Designing a nanobody against a STAS/SEC14 domain protein

A phenylalanine stands out from a helix of this target, with a valine one turn away on one side and a pair of arginines on the other. The target is a STAS/SEC14 domain-containing protein from an Anaerolineae bacterium, and the binder is a nanobody of 116 residues.

The target sequence is: MTNDPMTAPTRTVIVKAGYRRERLPGNILIMRLLDSQRESLDAWYEDCCKCMSAWRPGRRLRYLHDIRHAEYITPYATERVIRVLAKMRQLPVTDGRGAILLQTPALGSVLGTFFKRRTYANWQVQFFNDEHEAIRWLEW

The starting nanobody is: QVQLQESGGGLVQPGGSLRLSCAASGDILRFDMLGWYRQSPGKQRELVATIIIPEDPDHVYSVKGRFTISRENAKNAWYLQMNSLKPEDTGVYYCHALSIDRPGSWGQGTQVTVSS

Folding the sequences together gives this model.
Amino acid sequence: MTNDPMTAPTRTVIVKAGYRRERLPGNILIMRLLDSQRESLDAWYEDCCKCMSAWRPGRRLRYLHDIRHAEYITPYATERVIRVLAKMRQLPVTDGRGAILLQTPALGSVLGTFFKRRTYANWQVQFFNDEHEAIRWLEW
Amino acid sequence: QVQLQESGGGLVQPGGSLRLSCAASGDILRFDMLGWYRQSPGKQRELVATIIIPEDPDHVYSVKGRFTISRENAKNAWYLQMNSLKPEDTGVYYCHALSIDRPGSWGQGTQVTVSS
């Protein structure tokens, strides 16, 4: 390994309950849920809203949502996800990619169909079971 | 606001089948997702099955292969077919309809009890 970061080490920017936000080069935000607890979902939701509020036209969006430890689907989680989607649809994004990292392929398939009908042409959502593959896609 | 009402719950022996129905007071094609949740004793409500609409053919997901979700647009209704029922399937089953643009709707729930 050369010295100093060849792929700048992931920096944890937020730690609250079971929610972690990390940043990679290229302003790729990694939003990790370590559990499905209400407090963790609230932290994730609040950070998503903050990031979207800070976004400016002309900037690209690159988010990774890691839900590998939060695939227990409850009404609370569903409502939080729907509210984030509603806010994202209001942004005039011209270059956006959202990666969702999960373990259950069938769940990814149905969510993919849902997102396909609810996003704009310049806003892409894709599902992965491998973090490195997801990050490679977000770098593009 | 669309109202939802479940029916078809009841007592059934292990290995049996039940078909739950959810009747909506309005056009189900206004929603994005239809679903069934259940609440087992001592647990939170959890997703059982969902269907993305309006798709043709339907795109569905069920947590258990023994459970199948379907819909009938003309009746503004959707269904949960539950086969090979086990005691752990006991709980209150709720239908749910979801829209990205406004709050979702819930039924009042129907009890399913699987007991010998």

Numbering runs sequentially along each chain and follows no antibody scheme. Every structure and outcome here comes from a model's prediction, and none from an experiment.

That phenylalanine, target Phe114, initially meets binder Asp32, Met33 and Ile52. The nanobody's framework lies along target Tyr72 to Pro75, and its CDR3 loop reaches target Thr78, Ile82, Leu85 and Arg89. Each variant is made from the best design so far, the incumbent, and compared with it. All substitutions are in the binder.

Binder Ile53, in CDR2, makes a backbone hydrogen bond to target Arg118. Does Ile53Gln leave predicted binding unchanged? Yes, it is about the same, and the starting design stays. Glutamine keeps the bond, presumably because a backbone contact asks little of the side chain.

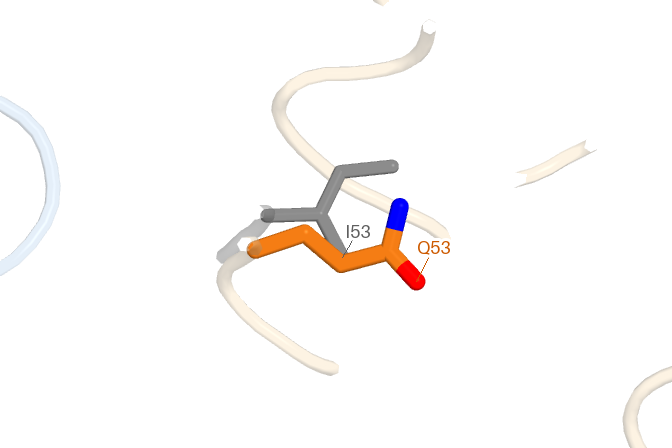
Ile53Gln, with the old side chain gray and the new one orange; target residues, blue in close-ups, are too distant to appear here. Dashes in these pictures mark polar contacts in a single prediction; some don't hold up in repeat predictions, and the text doesn't count them.

Binder Ile100, in CDR3, rests against target Ile82, Leu85 and Arg89. Might Ile100Asp make a weaker binder? It is predicted to be roughly equivalent, so isoleucine stays. The aspartate only grazes target Arg118, and the binder loses other contacts with target Arg118 and Thr74. The contacts do not explain why this costs so little.

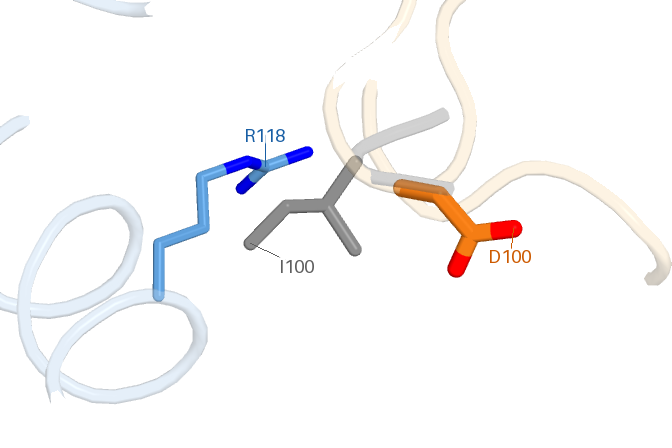
Ile100Asp near target Arg118, with the old binder laid onto the new pose.

Binder Met33, in CDR1, touches target Phe114, binder Gly104 grazes target Glu79, and binder Asp56 and Arg102 make no lasting contact. Are Met33Phe, Asp56Asn, Arg102Leu and Gly104Gln tolerated together without loss of affinity? Yes, and predicted affinity improves greatly, making this the incumbent.

The new Phe33 spans target Val110 and Phe114, while binder Gln104 brushes target Pro75, Thr78, Glu79 and Ile82. Binder Asn56 and Leu102 find no steady partner. Elsewhere, binder Asp101 gains a salt bridge to target Arg118, though binder Ile53 loses its bond there. An aromatic ring plausibly fills the hydrophobic patch better than methionine, but no substitution can take the credit alone.

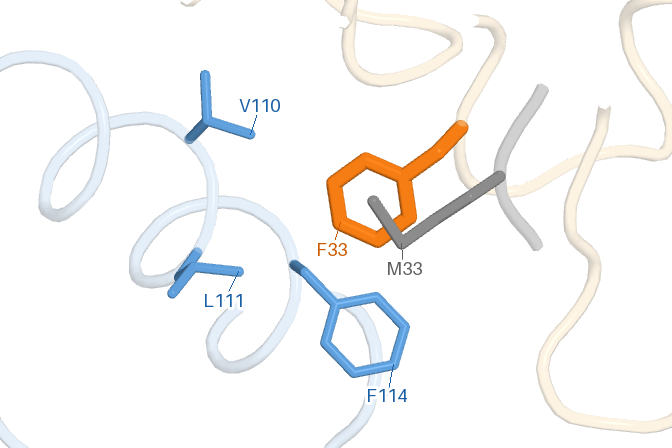
Met33Phe beside target Val110, Leu111 and Phe114.

With binder Phe33 on that patch, Pro54 touches target Arg117, Ile100 meets target Leu85, Phe114 and Arg118, and Asp101 pairs with target Arg89 and Arg118. Is the binder worse than the incumbent after Phe33Leu, Pro54Gln, Ile100Leu and Asp101Lys? Yes, it is predicted to bind far worse, and the variant is dropped.

Binder Gln54 and Leu100 still touch the target, but Leu33 no longer reaches target Val110, and Lys101 has no stable contact. Replacing a negative charge with a positive one beside arginines is a likely cause, though it is not isolated.

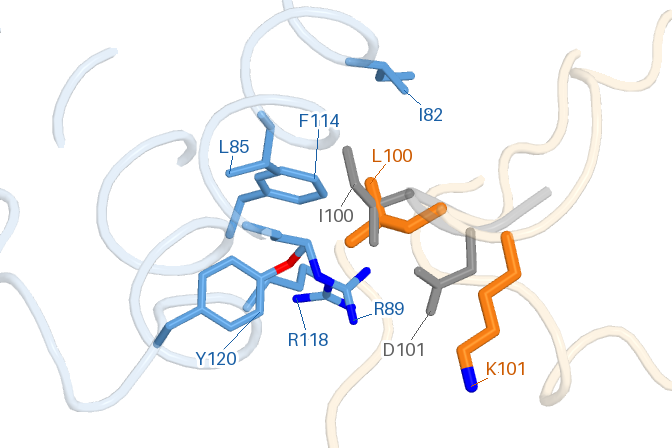
Ile100Leu and Asp101Lys among target Ile82, Leu85, Arg89, Phe114 and Arg118.

Binder Pro54 leans on target Arg117, while binder Glu55, Ser99 and Gln104 lightly touch the target at Thr113, Arg118 and the Pro75 helix, respectively. Do Pro54Glu, Glu55Trp, Ser99Glu and Gln104Arg leave binding unchanged? No, predicted binding falls sharply, and the incumbent stays. The variant cannot be placed reliably on the target, so there are no contacts to explain the loss.

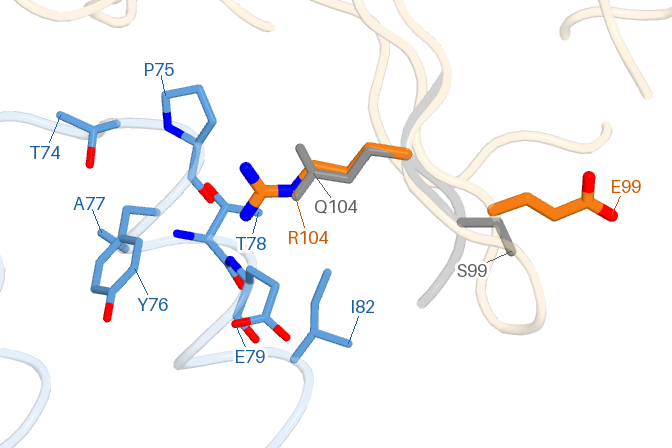
Gln104Arg and Ser99Glu laid onto the earlier design's pose, with target Pro75, Thr78, Glu79 and Ile82.

Binder Asp32, in CDR1, sits against target Phe114 and forms a salt bridge with target Arg118. Would Asp32Thr weaken the binder? Yes, it is predicted to be much weaker, and aspartate stays. No dependable binding arrangement emerges. Threonine is neutral and branched, so the likely explanation is that this spot needs the charge pairing that aspartate supplies.

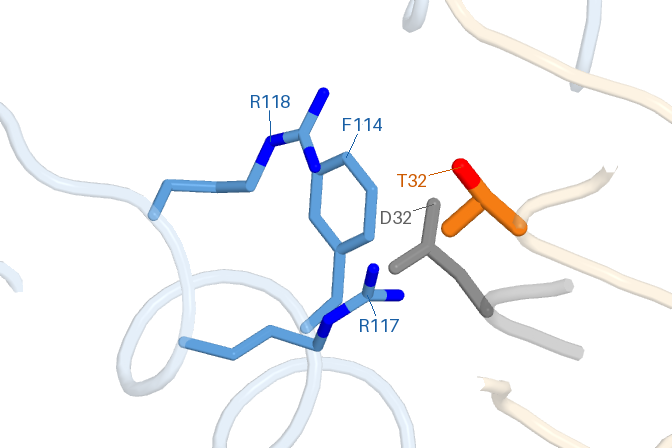
Asp32Thr beside target Phe114, Arg117 and Arg118.

Binder Gln104 skims target Pro75, Thr78, Glu79 and Ile82. Is Gln104Tyr tolerated without loss of affinity? No, predicted affinity drops, and glutamine is kept. Tyrosine brushes only target Glu79, and binder Tyr61 loses contact with target Thr104. A flexible amide may follow this helix surface better than a rigid ring does.

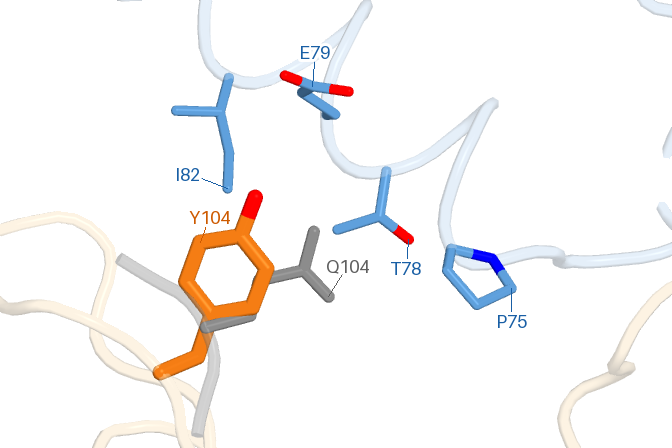
Gln104Tyr facing target Pro75, Thr78, Glu79 and Ile82.

Binder Pro54 contacts target Arg117, Glu55 grazes target Thr113, His59 hydrogen-bonds to target Ser109 and Thr113, and Asp101 bridges target Arg89 and Arg118. Is the binder worse after Pro54Glu, Glu55Tyr, His59Thr and Asp101Glu? Yes, computed binding is far worse, and none is kept. The modelled complex is too uncertain to read. Disturbing the polar contacts at binder positions 59 and 101 could contribute.

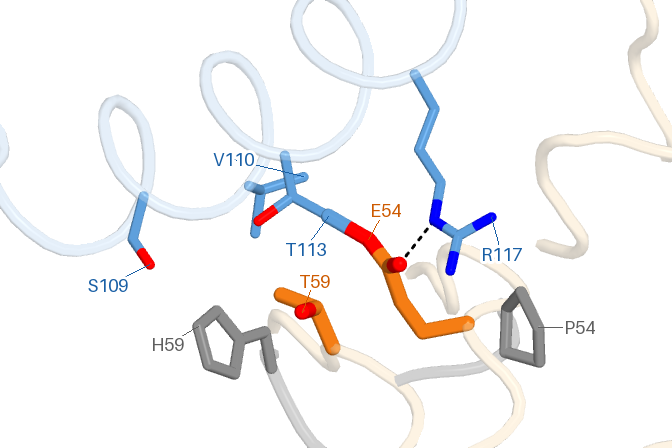
His59Thr and Pro54Glu with target Ser109, Val110, Thr113 and Arg117.

In CDR2, binder Ile52 lies against target Thr113 and Phe114, Pro54 meets target Arg117, and Asp58 has no regular partner. Do Ile52Thr, Pro54Asp and Asp58Tyr leave binding unchanged? No, predicted binding goes up, and this variant becomes the incumbent.

Binder Tyr58 covers target Ala106, Leu107 and Val110, Thr52 touches target Val110 and Thr113, and Asp54 also meets target Thr113. Binder Asn56 gains a hydrogen bond to the backbone of target Ser109, while binder His59 gives up its hydrogen bonds, so those appear dispensable here. Burying nonpolar surface under a ring is an attractive explanation, but the gain belongs to the group.

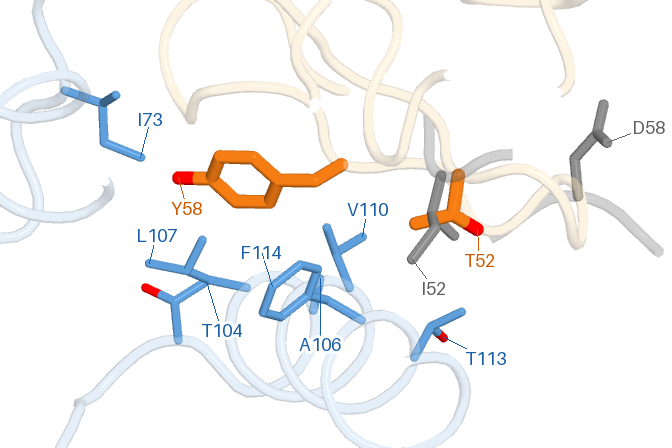
Ile52Thr and Asp58Tyr with target Ala106, Leu107, Val110, Thr113 and Phe114.

Binder Pro57 only just reaches target Val110. Might Pro57Thr make the binder weaker? It is predicted to be about equal, so proline stays. Threonine skims target Ala106 and Val110, and binder Tyr58 gains contact with target Thr104, but binder Asn56 loses its hydrogen bonds to target Ser109. These shifts may cancel out.

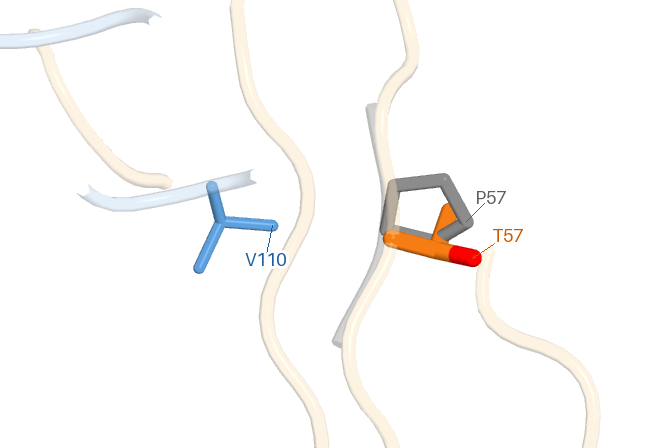
Pro57Thr beside target Val110.

Binder Phe33 covers target Val110 and Phe114, Ile53 now rests on target Arg117, and Ile100 nestles among target Leu85, Ala86, Arg89, Phe114 and Arg118. Are Phe33Leu, Ile53Ser and Ile100Gly tolerated without loss of affinity? No, the predicted loss is large, and the incumbent stands. The variant settles into no trustworthy position, perhaps because every substitution trims nonpolar bulk from the interface.

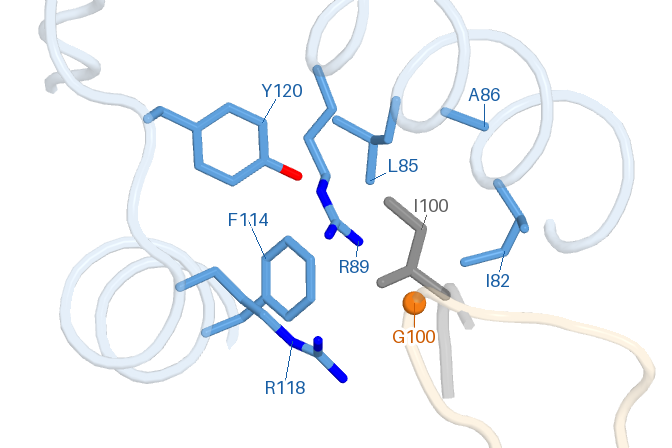
Ile100Gly laid onto the earlier design's pose, among target Leu85, Ala86, Arg89, Phe114 and Arg118.

Binder Ile100 still occupies that same niche. Is the binder worse after Ile100Gly alone? Yes, it is expected to bind far worse, and isoleucine stays. Glycine scarcely reaches target Ile82 and Arg118, and more distant contacts with target Thr74 and Ser109 are lost. Aspartate is tolerated here in the starting design, so hydrophobicity may not be the whole story. Glycine may loosen the loop, or the position may matter more in this later design.

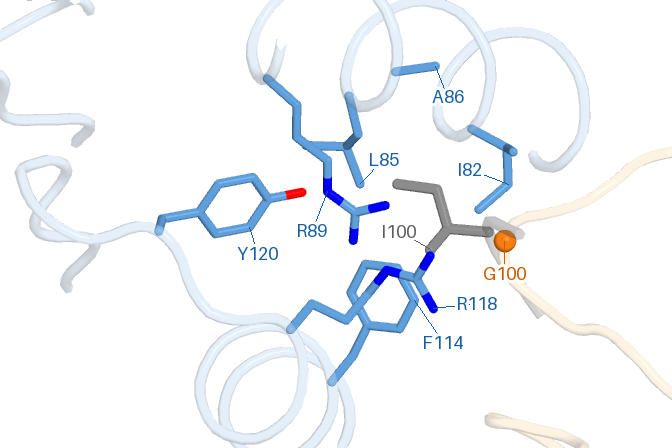
Ile100Gly with target Ile82, Leu85, Ala86, Arg89, Phe114 and Arg118.

Binder Asp32 touches target Phe114 and pairs with target Arg117 and Arg118, while binder Ile53 leans on target Arg117. In CDR3, binder Leu98 meets target Thr78 and Ile82, and binder Asp101 bridges target Arg89 and Arg118. Do Asp32Lys, Ile53Leu, Leu98Phe and Asp101Glu leave binding unchanged? No, predicted binding drops steeply, and the incumbent remains. No reliable complex forms, so the new contacts are unknown. A lysine facing the target's arginines would plausibly be repelled, though the other substitutions may share the blame.

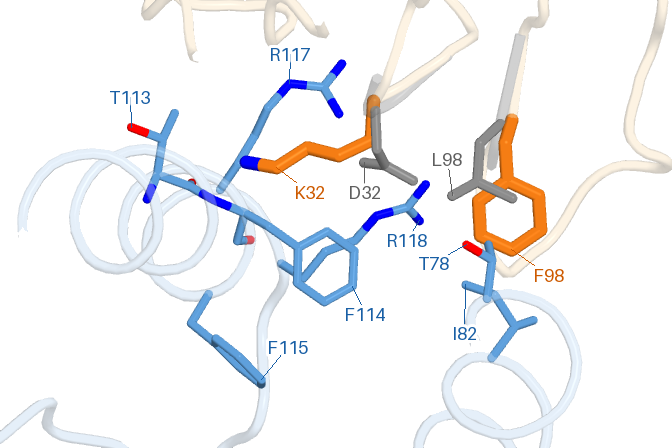
Leu98Phe and Asp32Lys laid onto the earlier design's pose, with target Thr78, Ile82, Phe114, Arg117 and Arg118.

Binder Ser99, in CDR3, now hydrogen-bonds to target Arg118. Would Ser99Asp make a weaker binder? No, it is in fact predicted to be stronger, and this becomes the incumbent. The hydrogen bond turns into a salt bridge, joining those from binder Asp32 and Asp101. Binder Asp54 also gains a hydrogen bond to target Thr113, while binder Tyr37 loses one to target Thr78. The added negative charge probably suits this arginine-rich surface. The earlier variant with glutamate here fares badly, but it has a longer side chain and other substitutions besides.

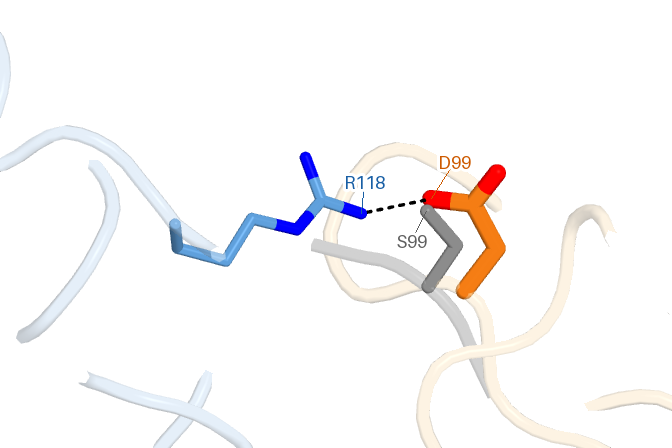
Ser99Asp beside target Arg118.

Binder Asp54 hydrogen-bonds to target Thr113, Ile100 lies against target Phe114 and Arg118, and Asp101 pairs with target Arg89 and Arg118. Are Asp54Thr, Ile100Leu and Asp101Glu tolerated without loss of affinity? No, much of the predicted affinity is lost, and none is kept. Binder Leu100 touches target Ile82 and Phe114, Thr54 only grazes target Thr113, and Glu101 brushes the two arginines without forming salt bridges. Glutamate keeps the charge, so its extra length may misplace it, but the loss cannot be pinned on one substitution.

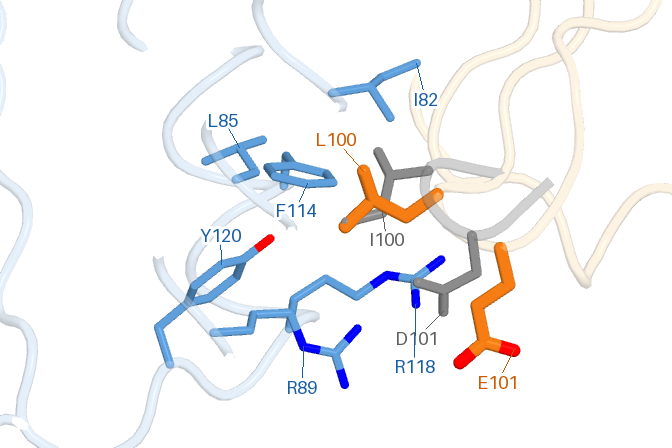
Ile100Leu and Asp101Glu among target Ile82, Leu85, Arg89, Phe114 and Arg118.

The best design overall is the Ser99Asp variant, which also carries Met33Phe, Ile52Thr, Pro54Asp, Asp56Asn, Asp58Tyr, Arg102Leu and Gly104Gln. It is predicted to bind far better than the start, and its interface is modelled with confidence.

The final sequence is: QVQLQESGGGLVQPGGSLRLSCAASGDILRFDFLGWYRQSPGKQRELVATITIDENPYHVYSVKGRFTISRENAKNAWYLQMNSLKPEDTGVYYCHALDIDLPQSWGQGTQVTVSS

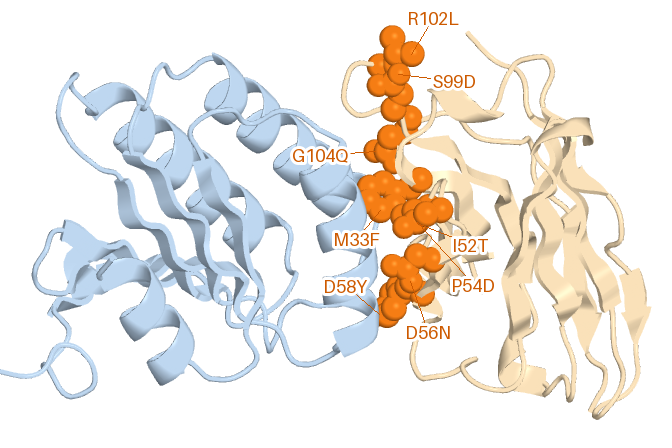
The whole final complex, with the target pale blue, the binder pale orange and the side chains that differ from the start as orange spheres.

Against this target, the predictions favor short acidic side chains facing the arginines. Binder Asp32, Asp99 and Asp101 converge on target Arg118, with Asp32 also reaching target Arg117 and Asp101 target Arg89. Single substitutions support aspartate at positions 32 and 99, while the case for 101 rests on grouped changes.

The predictions also favor aromatic rings on the hydrophobic helix, with binder Phe33 over target Val110 and Phe114 and binder Tyr58 over target Ala106, Leu107 and Val110, though neither is tested alone. In the binder's CDR3, isoleucine at 100 and a flexible glutamine at 104 suit the surface, and in CDR2 the small polar Asp54 and Asn56 hydrogen-bond to target Thr113 and Ser109. The unchanged framework holds target Tyr72 to Pro75. The predictions argue against threonine at binder position 32, glycine at 100 and tyrosine at 104 and, less directly, against lysine near the target's arginines, glutamate at 101 and leucine at 33.